Scientist: The target is single-stranded DNA-binding protein from Lactobacillaceae: MKKNKRTALQKLGTDQRFHFYGEFKKYGFKYTDYYKKHAVPTILLLNIKLLSNDNTIFITDHLWFNLTKGFKQLGLLHVGDKISFNGRVDSYTKGYLRTDKDYDIVRPTKIKLEEQIVRPEWYLEENWKICNCIYDMYFTDYQTRGIMKPYRHY

The starting minibinder is: MSEEELAALLSKEEVDEVGKDLFDFVISNRGPPEIEDIIEMLEDKAEKSKNPRAKALYRRLLEIAKKYASKGADEEEVFDRAMALIDRLKRR

Predicted complex (target, then binder):
């Protein structure tokens, strides 16, 4: 049985920062409490690769990140937009039972659109407004899942 | 087991306990866990929970997770679909 899915990240170690590449798939949001009082926006990148000298090395098929200022400054991304960033590998224990160890990329910096593509600005700064905006972007999808707008009275 | 049968079987407190367990598992990771991790967690709970009513709910959550995983849903959707059942059972 495989103990984790991101062995390529495991091999990099946790002591230094590397240059990565991914492709925008979608925005999202996650609740930070069970009673759904707070949500934070997220972003999904696919096809994560390490950029090293003259080569690209496949790392993992996807990773989620918090939608931080660095990602927002790229504008409202389109599916397939190519993004580069620097980051450090970190390990974590999965779930409540701490059954398996896995890896992600943390503290992404120097976040850039590949090619000189200009996207419409993220005009919203507050997390609650952004989360509602993301819900509206994917309204039909969220509605079919039975998800309500995260900040209903706003 | 059908959603109606589960609603008759479990108290709201039992539903809430299962829902919190799933939520805590997902939020304790730095993003949604991999779909396979969600499925493994639900399989473990369906097998090992001592409360047979909770086991039934975990089995239904597992069915939902597997259904949407087979349709190509991402981790966000799989979690949302599972939690939607929890939310509906709590509203009854």
């Amino acid at each position: 049985m495989k103990k984790n899915k991101r062995t390529a990240l495991q091999k990099l170690g946790t002591d230094q920062r590397f240059h990565f590449y991914g492709e925008f798939k979608k925005y999202g949001f996650k609740y930070t409490d069970y009673y759904k009082k707070h949500a934070v926006p997220t972003i999904l990148l696919l096809n994560i690769k390490l950029l090293s000298n003259d080569n690209t090395i496949f790392i993992t098929d996807h990773l989620w990140f918090n939608l931080t200022k660095g990602f927002k400054q790229l504008g409202l991304l389109h599916v397939g937009d190519k993004i580069s960033f620097n980051g450090r590998v970190d390990s974590y224990t999965k779930g409540y039972l701490r059954t398996d160890k896995d890896y992600d990329i943390v503290r992404p910096t120097k976040i850039k659109l590949e090619e000189q593509i200009v996207r419409p600005e993220w005009y919203l700064e507050e997390n609650w407004k952004i989360c509602n905006c993301i819900y509206d972007m994917y309204f039909t999808d969220y509605q079919t899942r039975g998800i309500m707008k995260p900040y209903r009275h706003y | 087991m059908s959603e109606e049968e589960l609603a008759a079987l479990l108290s709201k407190e039992e539903v809430d306990e299962v829902g919190k367990d799933l939520f805590d598992f997902v939020i304790s990771n730095r993003g949604p866990p991999e779909i396979e991790d969600i499925i493994e967690m639900l399989e473990d709970k369906a097998e090992k929970s001592k409360n047979p009513r909770a086991k039934a709910l975990y089995r239904r959550l597992l069915e939902i997770a597997k259904k949407y995983a087979s349709k190509g849903a991402d981790e966000e959707e799989v979690f949302d679909r599972a939690m939607a059942l929890i939310d509906r059972l709590k509203r009854r």

Colleague: All structures and binding effects here are computed, not measured.

Scientist: Binder loop residue Gly31 has no steady target contact. Does G31N make the binder stick better?

Colleague: Yes, predicted binding improves, and G31N is kept. Asn31 rests against target Trp64 and hydrogen-bonds to its backbone, probably anchoring the loop.

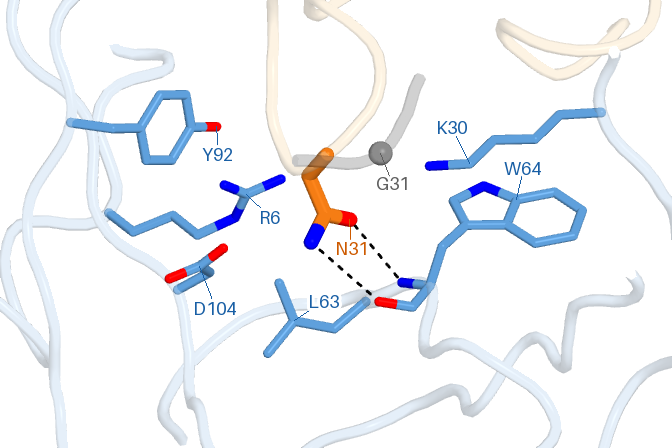
G31N near target Trp64 and Tyr92, with the old side chain gray, the new one orange and target residues blue. Each close-up shows one of several predicted models, with close polar atoms joined by dashes; a bond that most other predictions lack is treated as absent in the text.

Scientist: Binder Val15, in helix 2, grazes target Tyr34. Could V15L boost affinity?

Colleague: No, modelled binding stays level, so this mutant is set aside. Leu15 is just as peripheral, and binder Lys90 loses its hydrogen bond to target Tyr34.

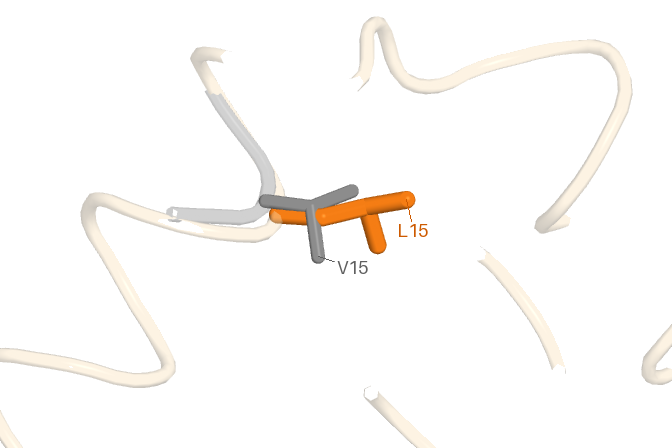
V15L, with no target residue close enough to draw.

Scientist: Binder Glu36, in helix 3, lies against target Lys2. How does E36L change binding?

Colleague: It erodes predicted binding. Leu36 only brushes target Lys2 and Lys3, a positively charged stretch that probably prefers an acidic neighbor.

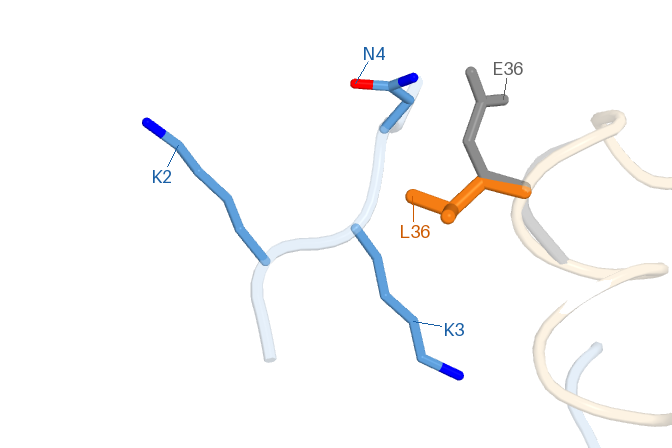
E36L beside target Lys2, Lys3 and Asn4.

Scientist: Binder Phe23, in helix 2, covers target Tyr31 through Tyr34, while binder Glu75, in helix 5, hydrogen-bonds to target His62 and Trp64. What happens with F23M+E75Y?

Colleague: Computed binding gets weaker. Met23 touches target Tyr31, Tyr34 and Lys36, while binder Tyr75 gives up the hydrogen bonds and skims target Trp64. Losing either the phenyl ring or those bonds could be responsible.

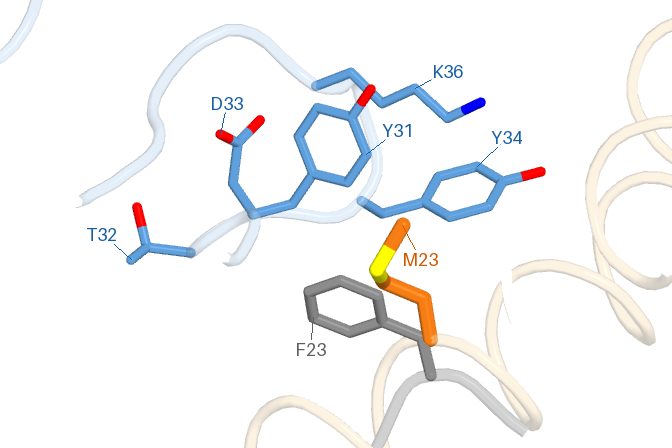
F23M beside target Tyr31 through Tyr34 and Lys36.

Scientist: Binder loop residue Asn29 leans on target Tyr92. Is the N29D mutant stronger or weaker than the best design so far?

Colleague: Stronger in the predictions, so N29D joins G31N. Asp29 hardly contacts target Lys30, but the backbones of binder Ser28 and Asn31 gain hydrogen bonds to target Lys30 and Tyr92, respectively. The negative charge may help settle the loop on this basic surface.

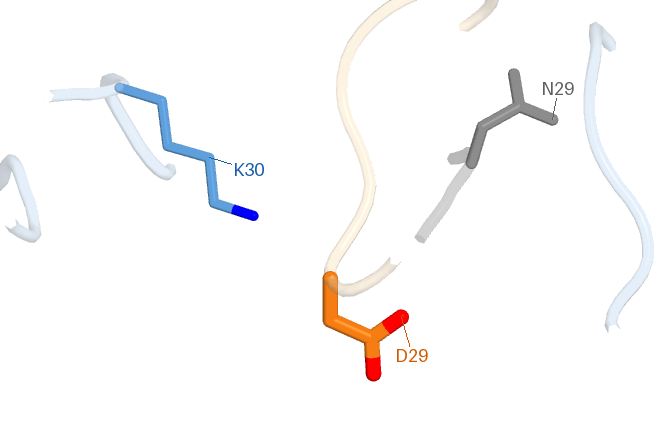
N29D near target Lys30, with the old binder laid onto the new pose.

Scientist: Binder Met83, in helix 5, lightly touches target Tyr34. After M83Y, how well does the design bind?

Colleague: It is expected to bind far less well. Tyr83 meets target Lys36, while binder Lys20, Ser28 and Asn31 lose existing hydrogen bonds. The bulky ring may shift the binder, and new contacts with target Arg98 apparently cannot compensate.

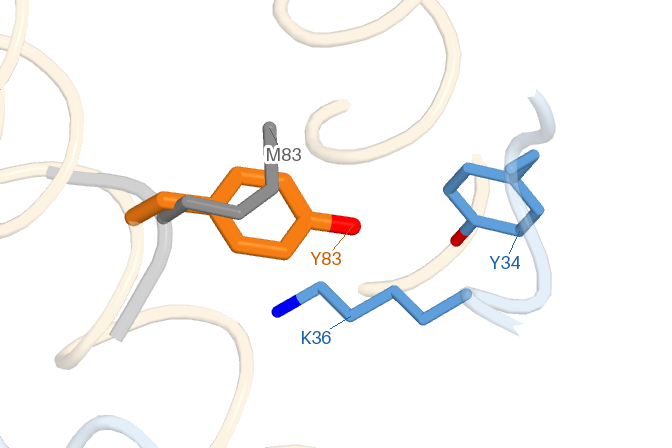
M83Y beside target Tyr34 and Lys36.

Scientist: Binder Asp29 grazes target Lys30, and binder Glu76, in helix 5, touches target Trp64 and forms salt bridges with Lys26 and Arg145. Does D29N+E76D improve the grip?

Colleague: No, predicted binding worsens. The shorter Asp76 no longer pairs with target Lys26, and binder Asn29 turns to target Lys94 and Arg98. Both shortening the acid and undoing N29D may contribute.

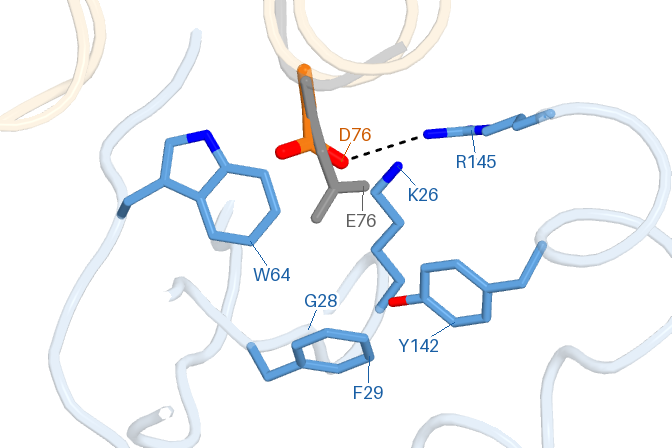
E76D among target Lys26, Trp64 and Arg145.

Scientist: Binder Val15 brushes target Tyr34, and binder loop residue Asp74 forms a salt bridge with target Lys26. Could V15L+D74R boost affinity?

Colleague: Yes, modelled binding rises, and both mutations carry forward. Arg74 trades the salt bridge for packing against target Leu44, Leu46 and His62. Binder Leu15 remains peripheral and was neutral alone, so arginine's long side chain probably supplies the gain.

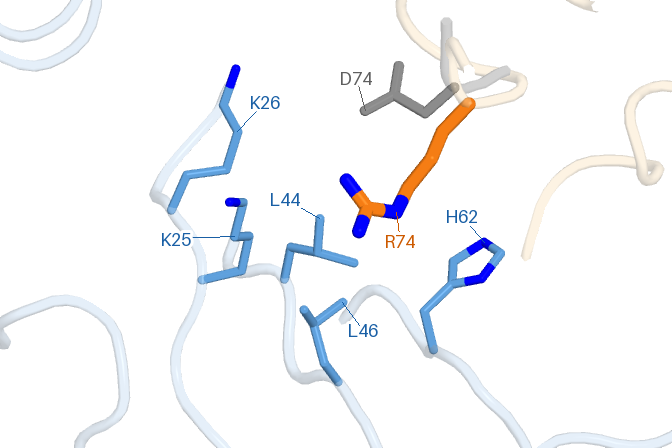
D74R near target Lys26, Leu44, Leu46 and His62.

Scientist: Binder Asp80, in helix 5, touches target Ile147 and pairs with target Arg145. How does D80I change binding?

Colleague: It sharply erodes predicted binding. Ile80 touches both residues but cannot form the salt bridge, suggesting that charge matters more here than a greasy surface.

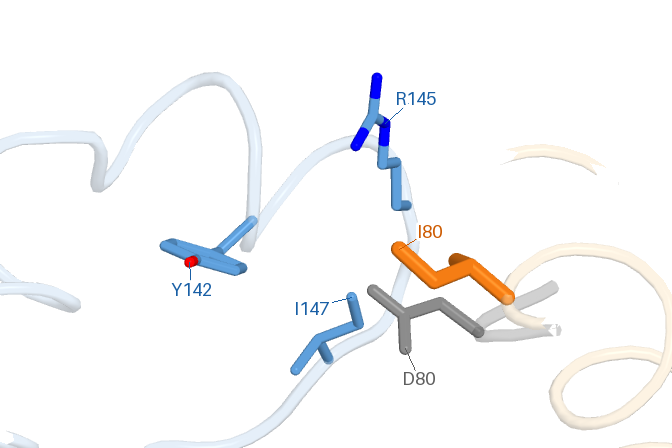
D80I beside target Arg145 and Ile147.

Scientist: Binder Arg91, late in helix 5, just reaches target Met148. What happens with R91F?

Colleague: Computed binding is roughly unchanged, and Arg91 stays. The phenylalanine finds no steady partner, so this position seems to contribute little.

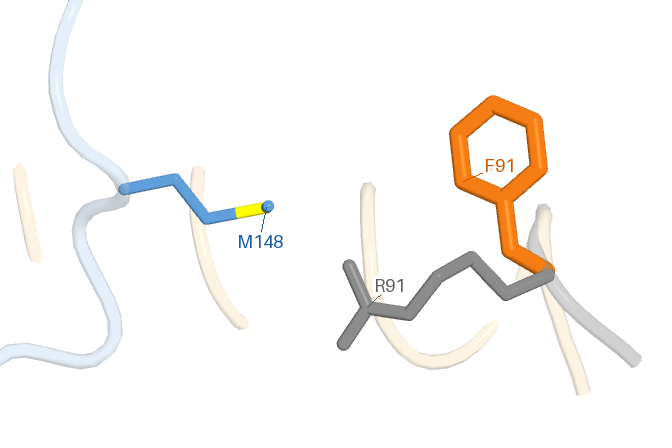
R91F near target Met148.

Scientist: Binder loop residue Ser28 hydrogen-bonds through its backbone to target Lys30. After S28W, how well does the design bind?

Colleague: Less well than before, by prediction. Trp28 keeps that bond and adds packing against target Tyr92 through Lys94 and Arg98. However, binder Arg30 and Asn31 lose hydrogen bonds, so accommodating the ring probably disturbs the loop.

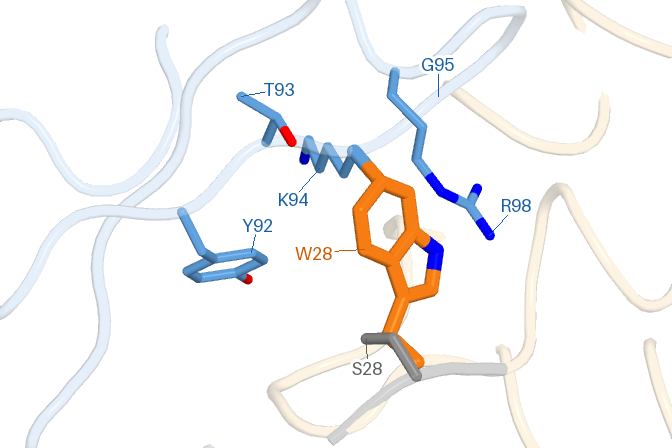
S28W beside target Tyr92, Lys94 and Arg98.

Scientist: Binder Lys20, in helix 2, lies along target Tyr34 and hydrogen-bonds to Tyr35, while binder Arg74 covers target Leu44, Leu46 and His62. Is K20L+R74P stronger or weaker than the best design so far?

Colleague: Far weaker, as modelled. Leu20 retains only target Tyr34, and binder Pro74 has no steady contact. Two patches suffer together, so the cost cannot be assigned to either.

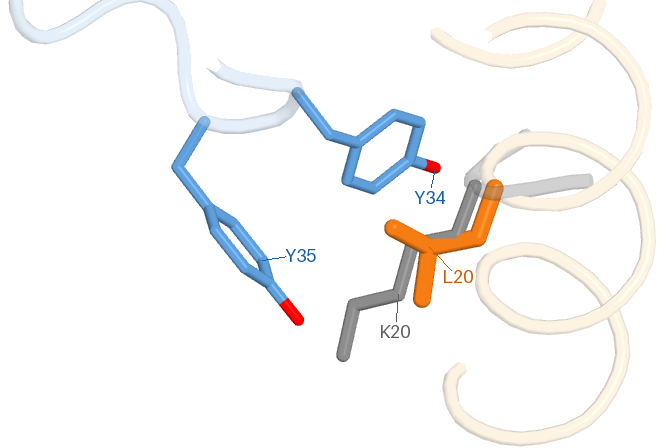
K20L beside target Tyr34 and Tyr35.

Scientist: Binder Asn31 now touches target Leu63 and hydrogen-bonds with target Trp64, Tyr92 and Asp104. Does N31I make the binder stick better?

Colleague: No, predicted binding worsens. Ile31 rests against target Tyr92 and Asp104 without those bonds. The site probably needs asparagine's polar amide, not just its bulk.

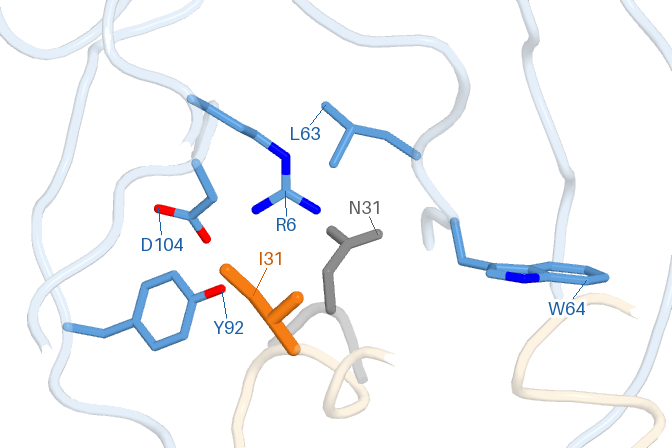
N31I among target Trp64, Tyr92 and Asp104.

Scientist: Binder Arg74 lies across target Leu44, Leu46 and His62. Could R74W boost affinity?

Colleague: No, binding is expected to stay level, and Arg74 remains. Tryptophan covers target Leu46, Asp61 and His62, suggesting that packing matters more here than positive charge.

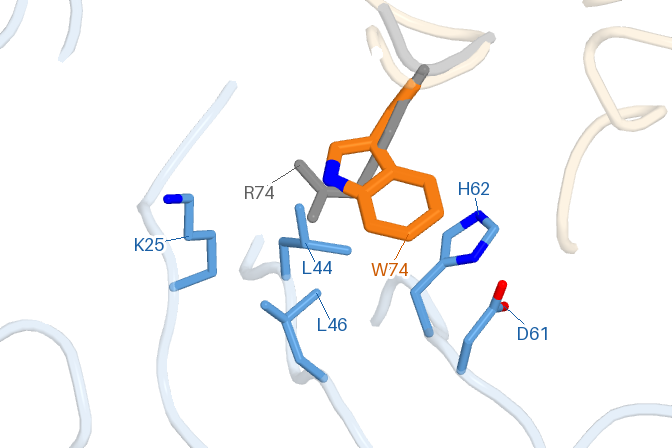
R74W beside target Leu46, Asp61 and His62.

Scientist: Binder Asn31 bonds with target Trp64, Tyr92 and Asp104, and binder Asp80 pairs with target Arg145. How does N31Y+D80F change binding?

Colleague: It severely erodes predicted binding. The binder cannot be placed reliably, so the new contacts are unknown. Isoleucine hurt at each position separately, so both lost polar groups may matter.

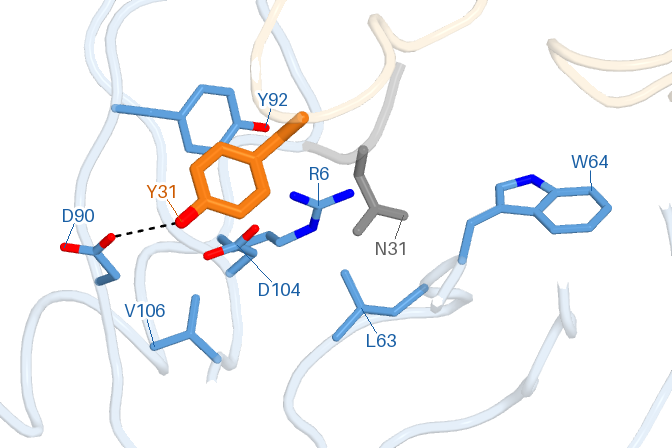
N31Y with target Trp64, Tyr92 and Asp104.

Scientist: Binder Phe25, in helix 2, sits against target Gly95 and Tyr96. What happens with F25W?

Colleague: Computed binding gets much weaker. Trp25 keeps both contacts and adds hydrogen bonds to target Gly95 and Arg98, but binder Ser28 and Arg30 lose their earlier hydrogen bonds. The larger ring may push the adjoining loop out of place.

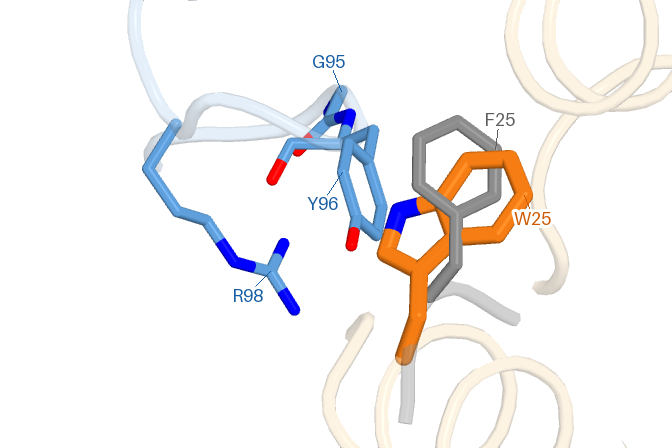
F25W beside target Gly95, Tyr96 and Arg98.

Scientist: Binder loop residue Glu34 sits near target Asp102, another negative charge. After E34D, how well does the design bind?

Colleague: About as well as before in the predictions, so Glu34 stays. The aspartate avoids that like charge but finds no steady partner. Any repulsion was probably minor.

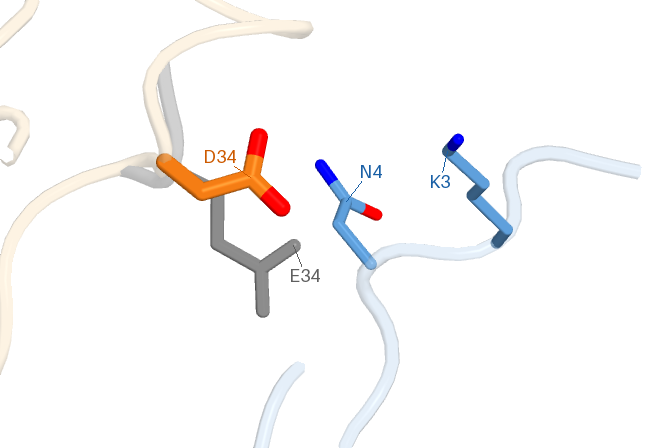
E34D near target Lys3 and Asn4.

Scientist: Binder Glu40, in helix 3, has no lasting target contact. Is E40K stronger or weaker than the best design so far?

Colleague: Neither, it is predicted to be on par and is not kept. Lys40 also lacks a partner. Binder Arg30 and Asn31 lose some hydrogen bonds without evident cost, so such losses cannot fully explain results like that of S28W.

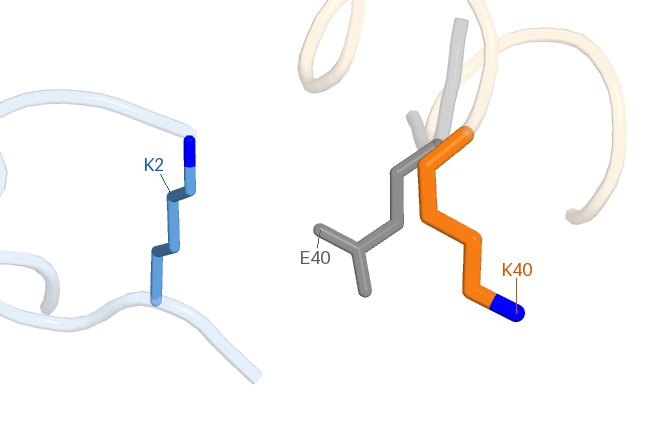
E40K near target Lys2.

Scientist: Which design is best overall?

Colleague: The one carrying V15L+N29D+G31N+D74R, predicted to bind far better than the start, with a confidently modelled interface: MSEEELAALLSKEELDEVGKDLFDFVISDRNPPEIEDIIEMLEDKAEKSKNPRAKALYRRLLEIAKKYASKGAREEEVFDRAMALIDRLKRR

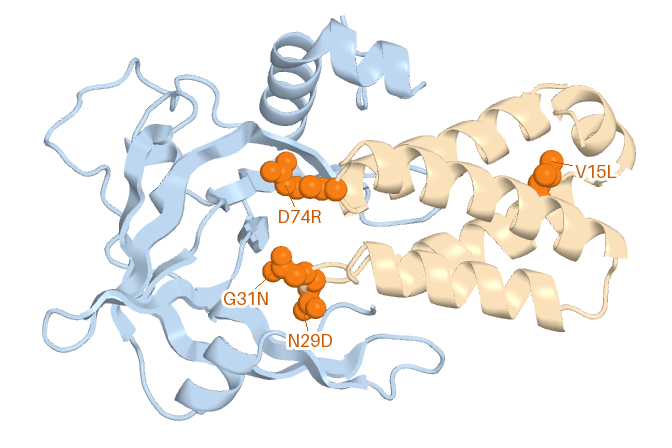
The final complex, with the target pale blue, the binder pale orange and side chains that differ from the start as orange spheres.

Scientist: What does this target want from a binder?

Colleague: The predictions favor a polar binder loop, with aspartate at 29, arginine at 30 pairing with target Asp90 and Asp104, and asparagine at 31 bonding to target Trp64 and Asp104. Binder position 74 suits a large side chain that reaches target Leu46 and His62.

They also favor acids along binder helix 5, most clearly Asp80 facing target Arg145. Binder Glu75 and Glu76 appear useful, as do Lys20 and Phe23 against the target's Tyr34 loop, though these four were changed only in paired mutations.

Avoid hydrophobic replacements at binder positions 31, 36 and 80, and bulkier rings at 25, 28 and 83. Those rings add local contacts yet lower predicted binding, probably because they disturb the fit elsewhere.